The target was an EfeO-type cupredoxin-like domain from a Gemmatimonadota bacterium. The site combined acidic side chains, exposed hydrophobic ones and arginines, spread over strands, loops and a helix. The starting binder, an 81-residue minibinder, faced it mainly with a β-sheet.

Target: MFVISGCGEGEAPASGGSETAPPATVQSALPEVEIDLDEFVVLMDARLPTGPVSLRLANRGFEEHNLAFFVLESDSIVWETDGRLNPGERRSVTLDLAAGEYRAVCNFSDHEDRGMIVEFRAQENTPSGDGADG

Starting design: QLTVKILKQEIKEGNNYILSKYEVEDNDGTRYKVKLVERKGKDYIEVIIMKDNGKIKEFDVPASKYSYDQTEETLRELILQ

Here is the predicted structure of the unmutated complex.
Amino acid sequence: MFVISGCGEGEAPASGGSETAPPATVQSALPEVEIDLDEFVVLMDARLPTGPVSLRLANRGFEEHNLAFFVLESDSIVWETDGRLNPGERRSVTLDLAAGEYRAVCNFSDHEDRGMIVEFRAQENTPSGDGADG
Amino acid sequence: QLTVKILKQEIKEGNNYILSKYEVEDNDGTRYKVKLVERKGKDYIEVIIMKDNGKIKEFDVPASKYSYDQTEETLRELILQ
Repeated sequence: MFVISGCGEGEAPASGGSETAPPATVQSALPEVEIDLDEFVVLMDARLPTGPVSLRLANRGFEEHNLAFFVLESDSIVWETDGRLNPGERRSVTLDLAAGEYRAVCNFSDHEDRGMIVEFRAQENTPSGDGADG
Repeated sequence: QLTVKILKQEIKEGNNYILSKYEVEDNDGTRYKVKLVERKGKDYIEVIIMKDNGKIKEFDVPASKYSYDQTEETLRELILQ
């Protein structure tokens, strides 16, 4: 062989070689998004990737905080924390984000009125895919 | 007379915010935590002062007179406010 056909074969093949394509899963490569909660801000990037992301939440303040995502145009809830994070608490949450514009809010007590509301955009990896044209 | 020394400083910039946190100690050994939030487009900075894990003061100061990167002198002024 004929290693010629890219060794098709194979065969090589024997190739046959029984190279099994790895699954296309990317769980170990999920983008991580850090979100800090404090009095009275939601600290996060304004642009997030689309698709599965790992949200790393940290309450760095002295009050309890929750977090909820809403679709900006429709005000439909997308996701929220299970309850509130205690002061100093950290959580990791996997969330599948569709492309679009969102509002992230802590709506516990008066915290939204105090400023715990930010807008962000989830956008396809192509613009953030780092240098890929198109 | 009160004097303060910065023990720790942390500054985090978000999309529309700058959060600055200080741990300071005065000349009697009393420790304070000072938190400042500067929001884009606002002419004030929000200040929270904590002692012994409790909030003792909360007020706004003019952004034209203060910044997110304070000196020991300005932190003393905020604690005495």

All structures and all gains or losses in binding were computed, and none was checked by experiment. Each round made several substitutions together in the binder and compared the variant with the best design so far, the incumbent.

## Round 1

With K12L, L19Y, R39Q and E58K, the variant underperformed the starting design in silico and could not be placed reliably on the target. Binder K12 and E58 had formed salt bridges with target D36 and R114. Leucine cannot form one, and lysine would repel arginine. Binder L19 had lain against target D38 and L43, and R39 had hydrogen-bonded to the target backbone, so several losses were possible.

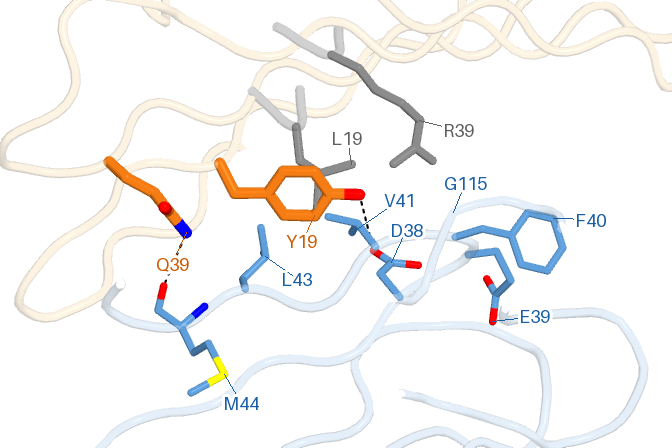
L19Y and R39Q near target D38, F40, L43 and G115, with old side chains gray, new ones orange and target residues blue. Here and below, any dashes link polar atoms that lie close in one sampled model; a bond that most other predictions lack is treated as absent in the text.

## Round 2

K12R, K33Q and P62D gave a design predicted to bind better, which became the incumbent. On the first strand, R12 kept the salt bridge to target D36 and also reached L43, while staying near the like-charged R60. Binder positions 33 and 62 made no lasting contact before or after. The longer arginine was therefore the likeliest contributor, although it was not tested alone.

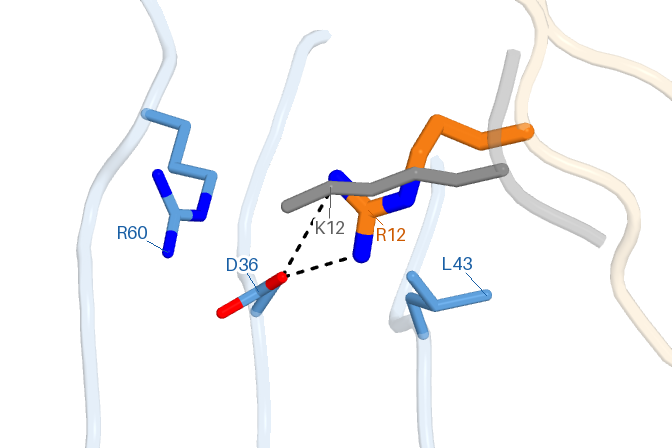
K12R with target D36, L43 and R60.

## Round 3

The variant carrying E13L, K55Y and E58A was expected to be a weaker binder. Position 13 lost its faint contact with target L43. On the fifth strand, Y55 met target F40 and R114 where lysine had met F62, and A58 gave up the salt bridge to R114. The binder shifted, and the new aromatic contact apparently did not compensate.

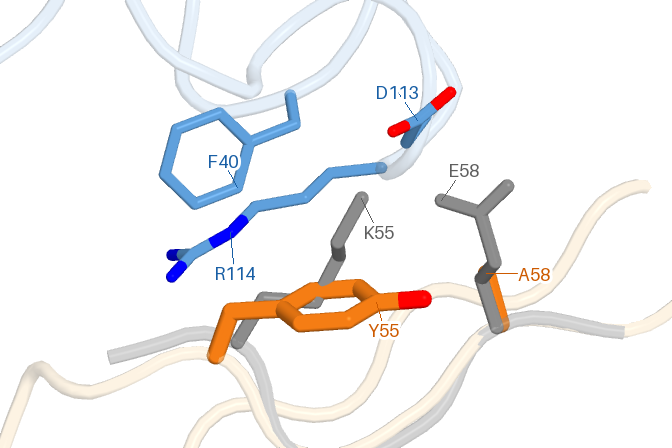
K55Y and E58A near target F40 and R114, with the old binder superposed on the new pose.

## Round 4

Predicted binding was far worse after K35A, R39F, M50L and K55R, and no dependable complex emerged. Binder K35, on the third strand, had paired with target D38 and E39, which alanine cannot do. Phenylalanine could not supply the side-chain hydrogen bonds of binder R39, and the other substitutions altered residues resting on target F62.

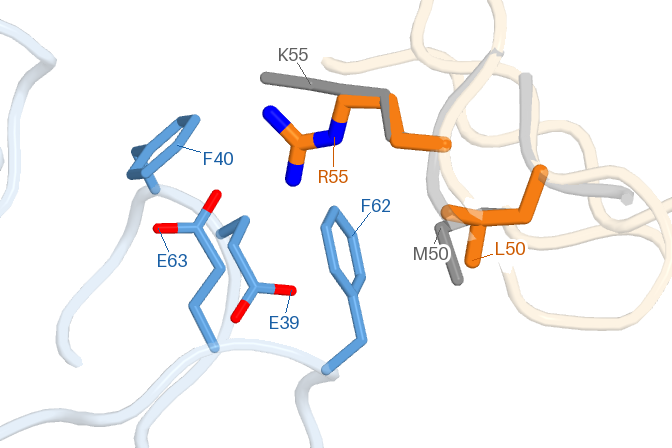
K55R and M50L near target F40 and F62, with the variant superposed on the earlier pose.

## Round 5

E13L, Y17W and R39Y underperformed by a wide margin in silico, leaving the binding mode uncertain. Binder E13 had only grazed the target, but Y17 had lain against target V41 and L43, and both Y17 and R39 had hydrogen-bonded to its backbone. The new rings may have fitted poorly so near the main chain.

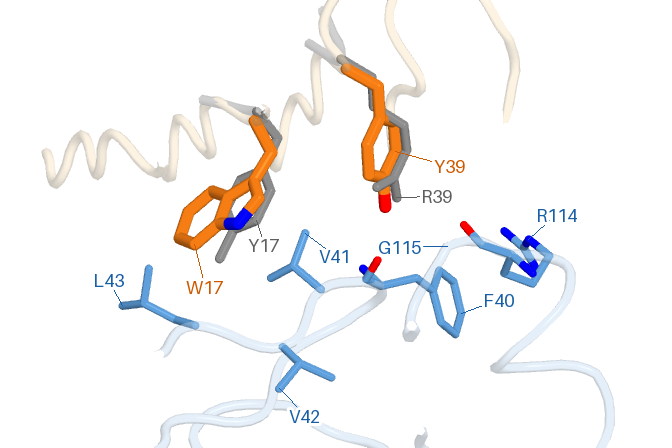
Y17W and R39Y near target F40, V41, L43 and R114, with the variant superposed on the earlier pose.

## Round 6

A much weaker binder was expected from K21P, K35R, V37Q and M50D, and its placement was unresolved. Binder K21, on the second strand, had bridged to target D38 and hydrogen-bonded to the backbone of R60. Proline can do neither and also disrupts strands. K35R preserved charge, but V37Q and M50D introduced polar groups where the binder had faced target V41 and F62.

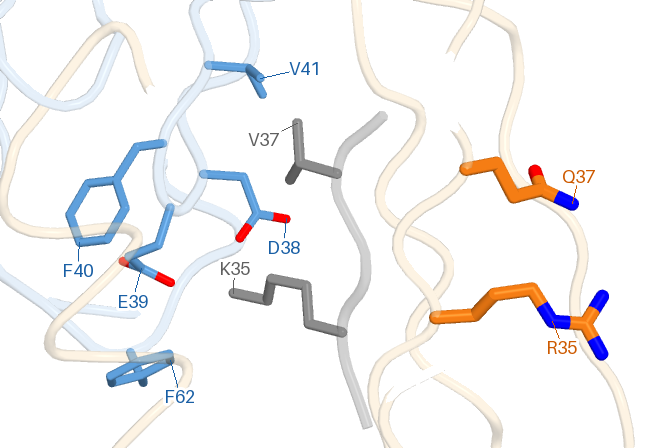
K35R and V37Q near target D38, E39 and V41, with the variant superposed on the earlier pose.

## Round 7

The combination of R12K, K21R and I48M was predicted to bind far worse. K12 still paired with target D36 but no longer reached L43. R21 kept the salt bridge to target D38, yet traded the backbone hydrogen bond at R60 for contact with that positively charged residue. M48 retained target F40 and F62 and added E39. Preserving charge and hydrophobic character was evidently not enough.

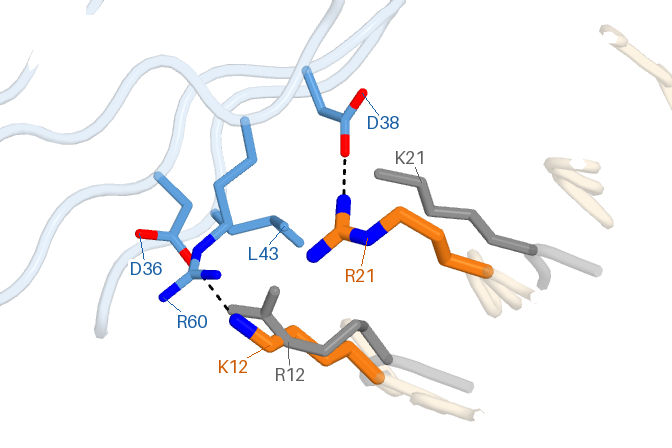
R12K and K21R with target D36, D38, L43 and R60.

## Round 8

With R12Y, R39Y and K55H, the design was expected to be a weaker binder. Y12 leaned against target R60 and lost the salt bridge to D36. Y39 exchanged backbone hydrogen bonds for contact with target L43, and H55 left F62. The binder moved, also separating its I48 from target F62, which suggested that the new contacts were poorer anchors.

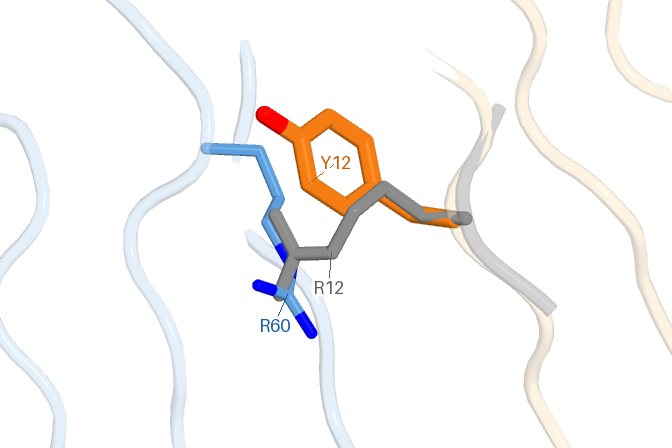
R12Y beside target R60, with the old binder superposed on the new pose.

## Round 9

N15F, K21N, M50S and E58D produced a large drop in predicted binding, with no trustworthy complex. Binder N15, in a loop, had only brushed target A46. The other substitutions shortened side chains that had engaged target D38, F62 and R114. Aspartate kept the charge at binder position 58 but may have lacked the reach.

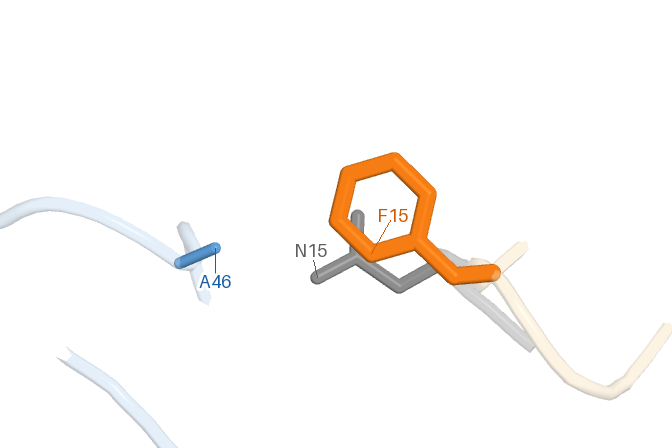
N15F beside target A46.

## Round 10

The variant with Y17F, E46K, M50A and E58L greatly underperformed in silico and found no clear position on the target. Y17F removed a hydroxyl near the target backbone, and M50A removed most of a side chain covering target F62. Together, E46K and E58L replaced the acids near target R114 with a positive and a neutral residue, a probable electrostatic penalty.

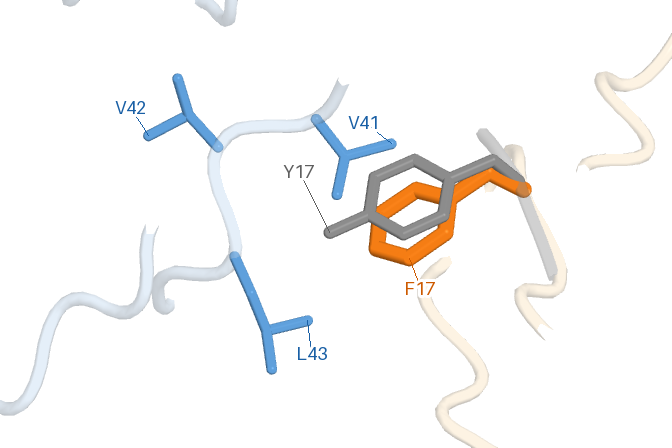
Y17F near target V41, V42 and L43, with the variant superposed on the earlier pose.

## Round 11

R12N, G14A, K21S and E46Q were predicted to make binding far worse, and the complex was again poorly defined. Binder G14 and E46 had been marginal contacts. The likelier cost lay at positions 12 and 21, where short neutral side chains could not reproduce the salt bridges to target D36 and D38.

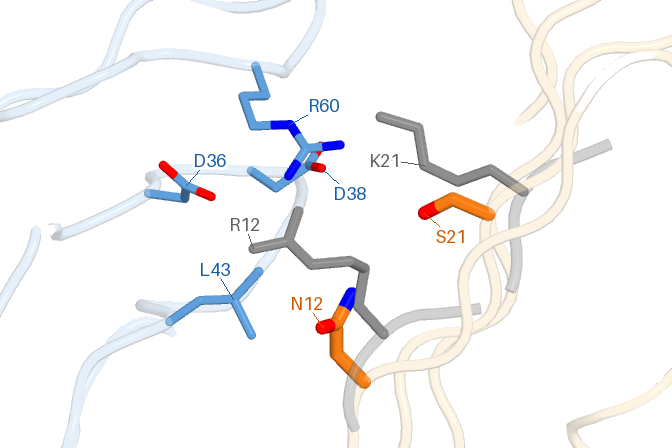
R12N and K21S with target D36, D38, L43 and R60.

## Round 12

Y17A, S20T, R39N and I56W outperformed the incumbent in silico and were carried forward. A17 and N39 surrendered the hydrogen bonds of their predecessors, and position 20 stayed clear of the target. W56, however, met target F62, which isoleucine had not reached, while binder K55 withdrew from it. Binder N15 gained a backbone-to-backbone hydrogen bond with target M44, N16 reached V118, and L19 settled against L43. Smaller side chains may have allowed a closer fit while tryptophan added aromatic contact, but these effects were not separated.

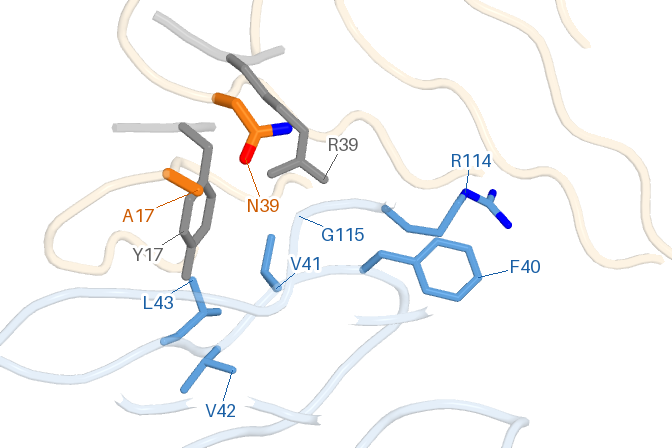
Y17A and R39N near target F40, V41, L43 and R114.

## Round 13

After G14I, M50L and E58T, the design was expected to be a much weaker binder. I14 pressed against target L43 and M44, and L50 still touched F62, but T58 could not maintain the salt bridge to R114. Binder N15 also lost its backbone bond to target M44, perhaps because the neighboring glycine had left room for it.

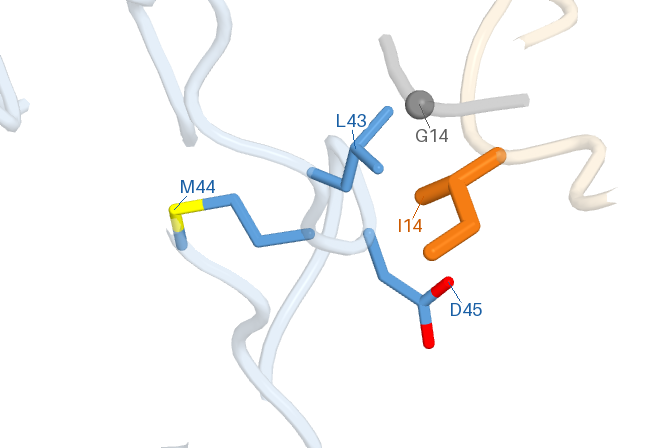
G14I with target L43, M44 and D45.

## Round 14

The model predicted far worse binding for E10K, R12M and I48V. K10 put a positive charge near target R60. M12 touched target D36 and L43 without a salt bridge, and the smaller V48 kept F40 and F62 but lost E39. Added repulsion and a lost ion pair offered a plausible explanation.

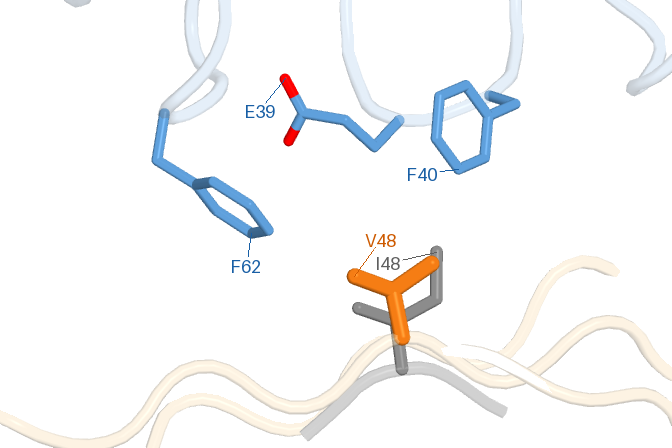
I48V with target E39, F40 and F62.

## Round 15

R12K, N15Q and K21R underperformed heavily in silico, although K12 paired with both target E34 and D36. Q15 kept a hydrogen bond to the backbone of target E119 but lost the one to M44. As in round 7, R21 lost its bond to the backbone of target R60 and lay near that residue's charge. Backbone hydrogen bonds may have mattered more here than an extra salt bridge.

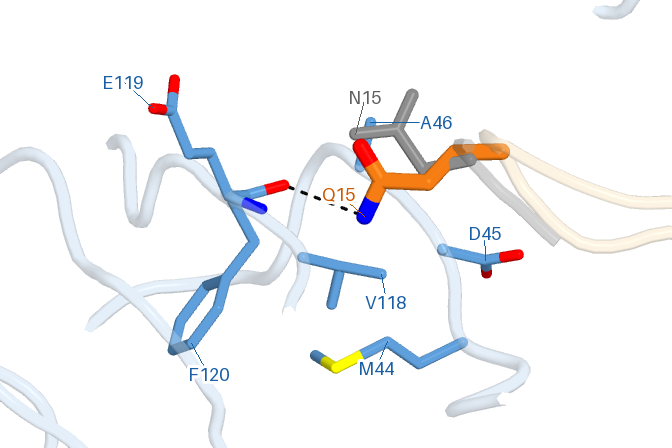
N15Q near target M44, A46 and E119.

## Round 16

With D43K, F59L and S67D, predicted binding was essentially unchanged, and the incumbent was retained. None of these binder positions, in loops and the fifth strand, engaged the target before or after. Contacts lost elsewhere, including that of binder N16 with target V118, carried no evident cost.

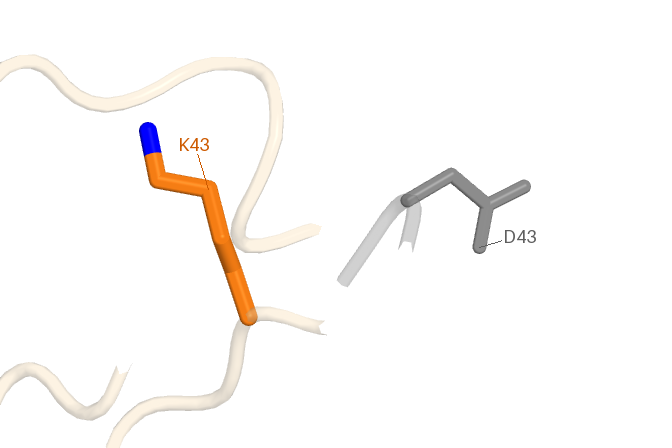
D43K, with the old binder superposed on the new pose and no target residue near enough to draw.

## Round 17

E13A, A17R and K35E gave a variant predicted to bind far worse, with no reliable orientation. Binder E13 had been peripheral, but A17R placed a long, charged side chain by the hydrophobic target residues V41 and L43. K35E would be expected to turn attraction to target D38 and E39 into repulsion.

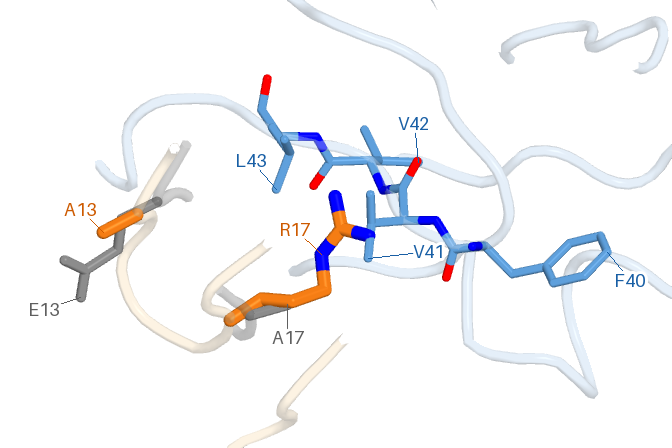
A17R and E13A near target V41 and L43, with the variant superposed on the earlier pose.

## Round 18

A far weaker binder was expected with G14E, K35D and M50I, and no convincing complex was obtained. K35D again set an acid against target D38 and E39. G14E added charge and bulk beside target L43 and M44, while M50I replaced a flexible contact with F62 by a branched side chain.

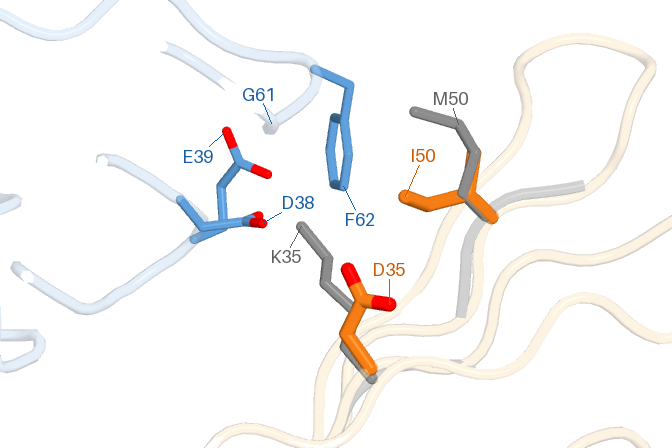
K35D and M50I near target D38, E39 and F62, with the variant superposed on the earlier pose.

## Round 19

The design with N16G, E46A and L75I was predicted to bind better and became the incumbent. G16 gave up contact with target V118, the binder's A46 no longer skimmed target F40 and R114, and position 75, in the binder's helix, remained outside the interface. Binder N15 gained contact with target D45. Glycine may have eased the loop's conformation, but the contacts did not clearly explain the improvement.

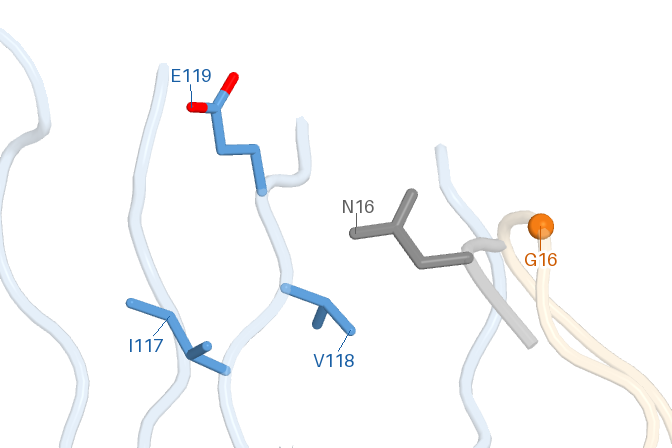
N16G near target I117, V118 and E119.

## What the predictions favored

The best design overall combined the substitutions of rounds 2, 12 and 19. It had a confidently modelled interface and was predicted to bind far better than the starting design.

Final design: QLTVKILKQEIREGNGAILTKYEVEDNDGTRYQVKLVENKGKDYIAVIIMKDNGKWKEFDVDASKYSYDQTEETIRELILQ

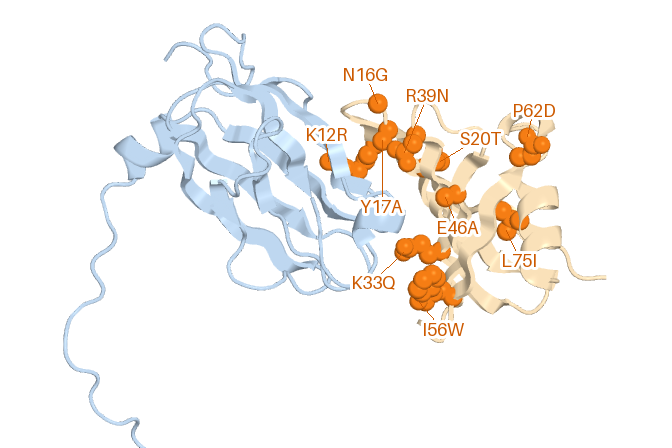
The final complex, with the target pale blue, the binder pale orange and side chains that differ from the start as orange spheres.

Because substitutions came in groups, each positional preference remained an inference. The predictions favored positive side chains along the target's acidic stretch: binder R12 against D36, K21 against D38, and K35 against D38 and E39. Arginine was preferred at position 12 and lysine at 21, where it also bonded to the backbone of target R60. Target R114 called for the opposite charge, supplied by binder E58.

Hydrophobic side chains carried much of the rest. Binder I48, M50 and W56 gathered around target F40 and F62, while L19 and V37 covered the patch formed by V41 and L43. Binder N15 tied its loop to the target backbone at M44 and E119, accompanied by glycines at 14 and 16 and compact residues at 17 and 39.

The predictions argued against acids facing target D38 and E39, extra positive charge near target R60 or R114, and bulk at binder positions 14, 17 and 39. Every variant that replaced K21, K35, M50 or E58 was predicted to bind worse, even when the replacement was chemically similar, suggesting that this target required the appropriate reach and shape as well as complementary chemistry.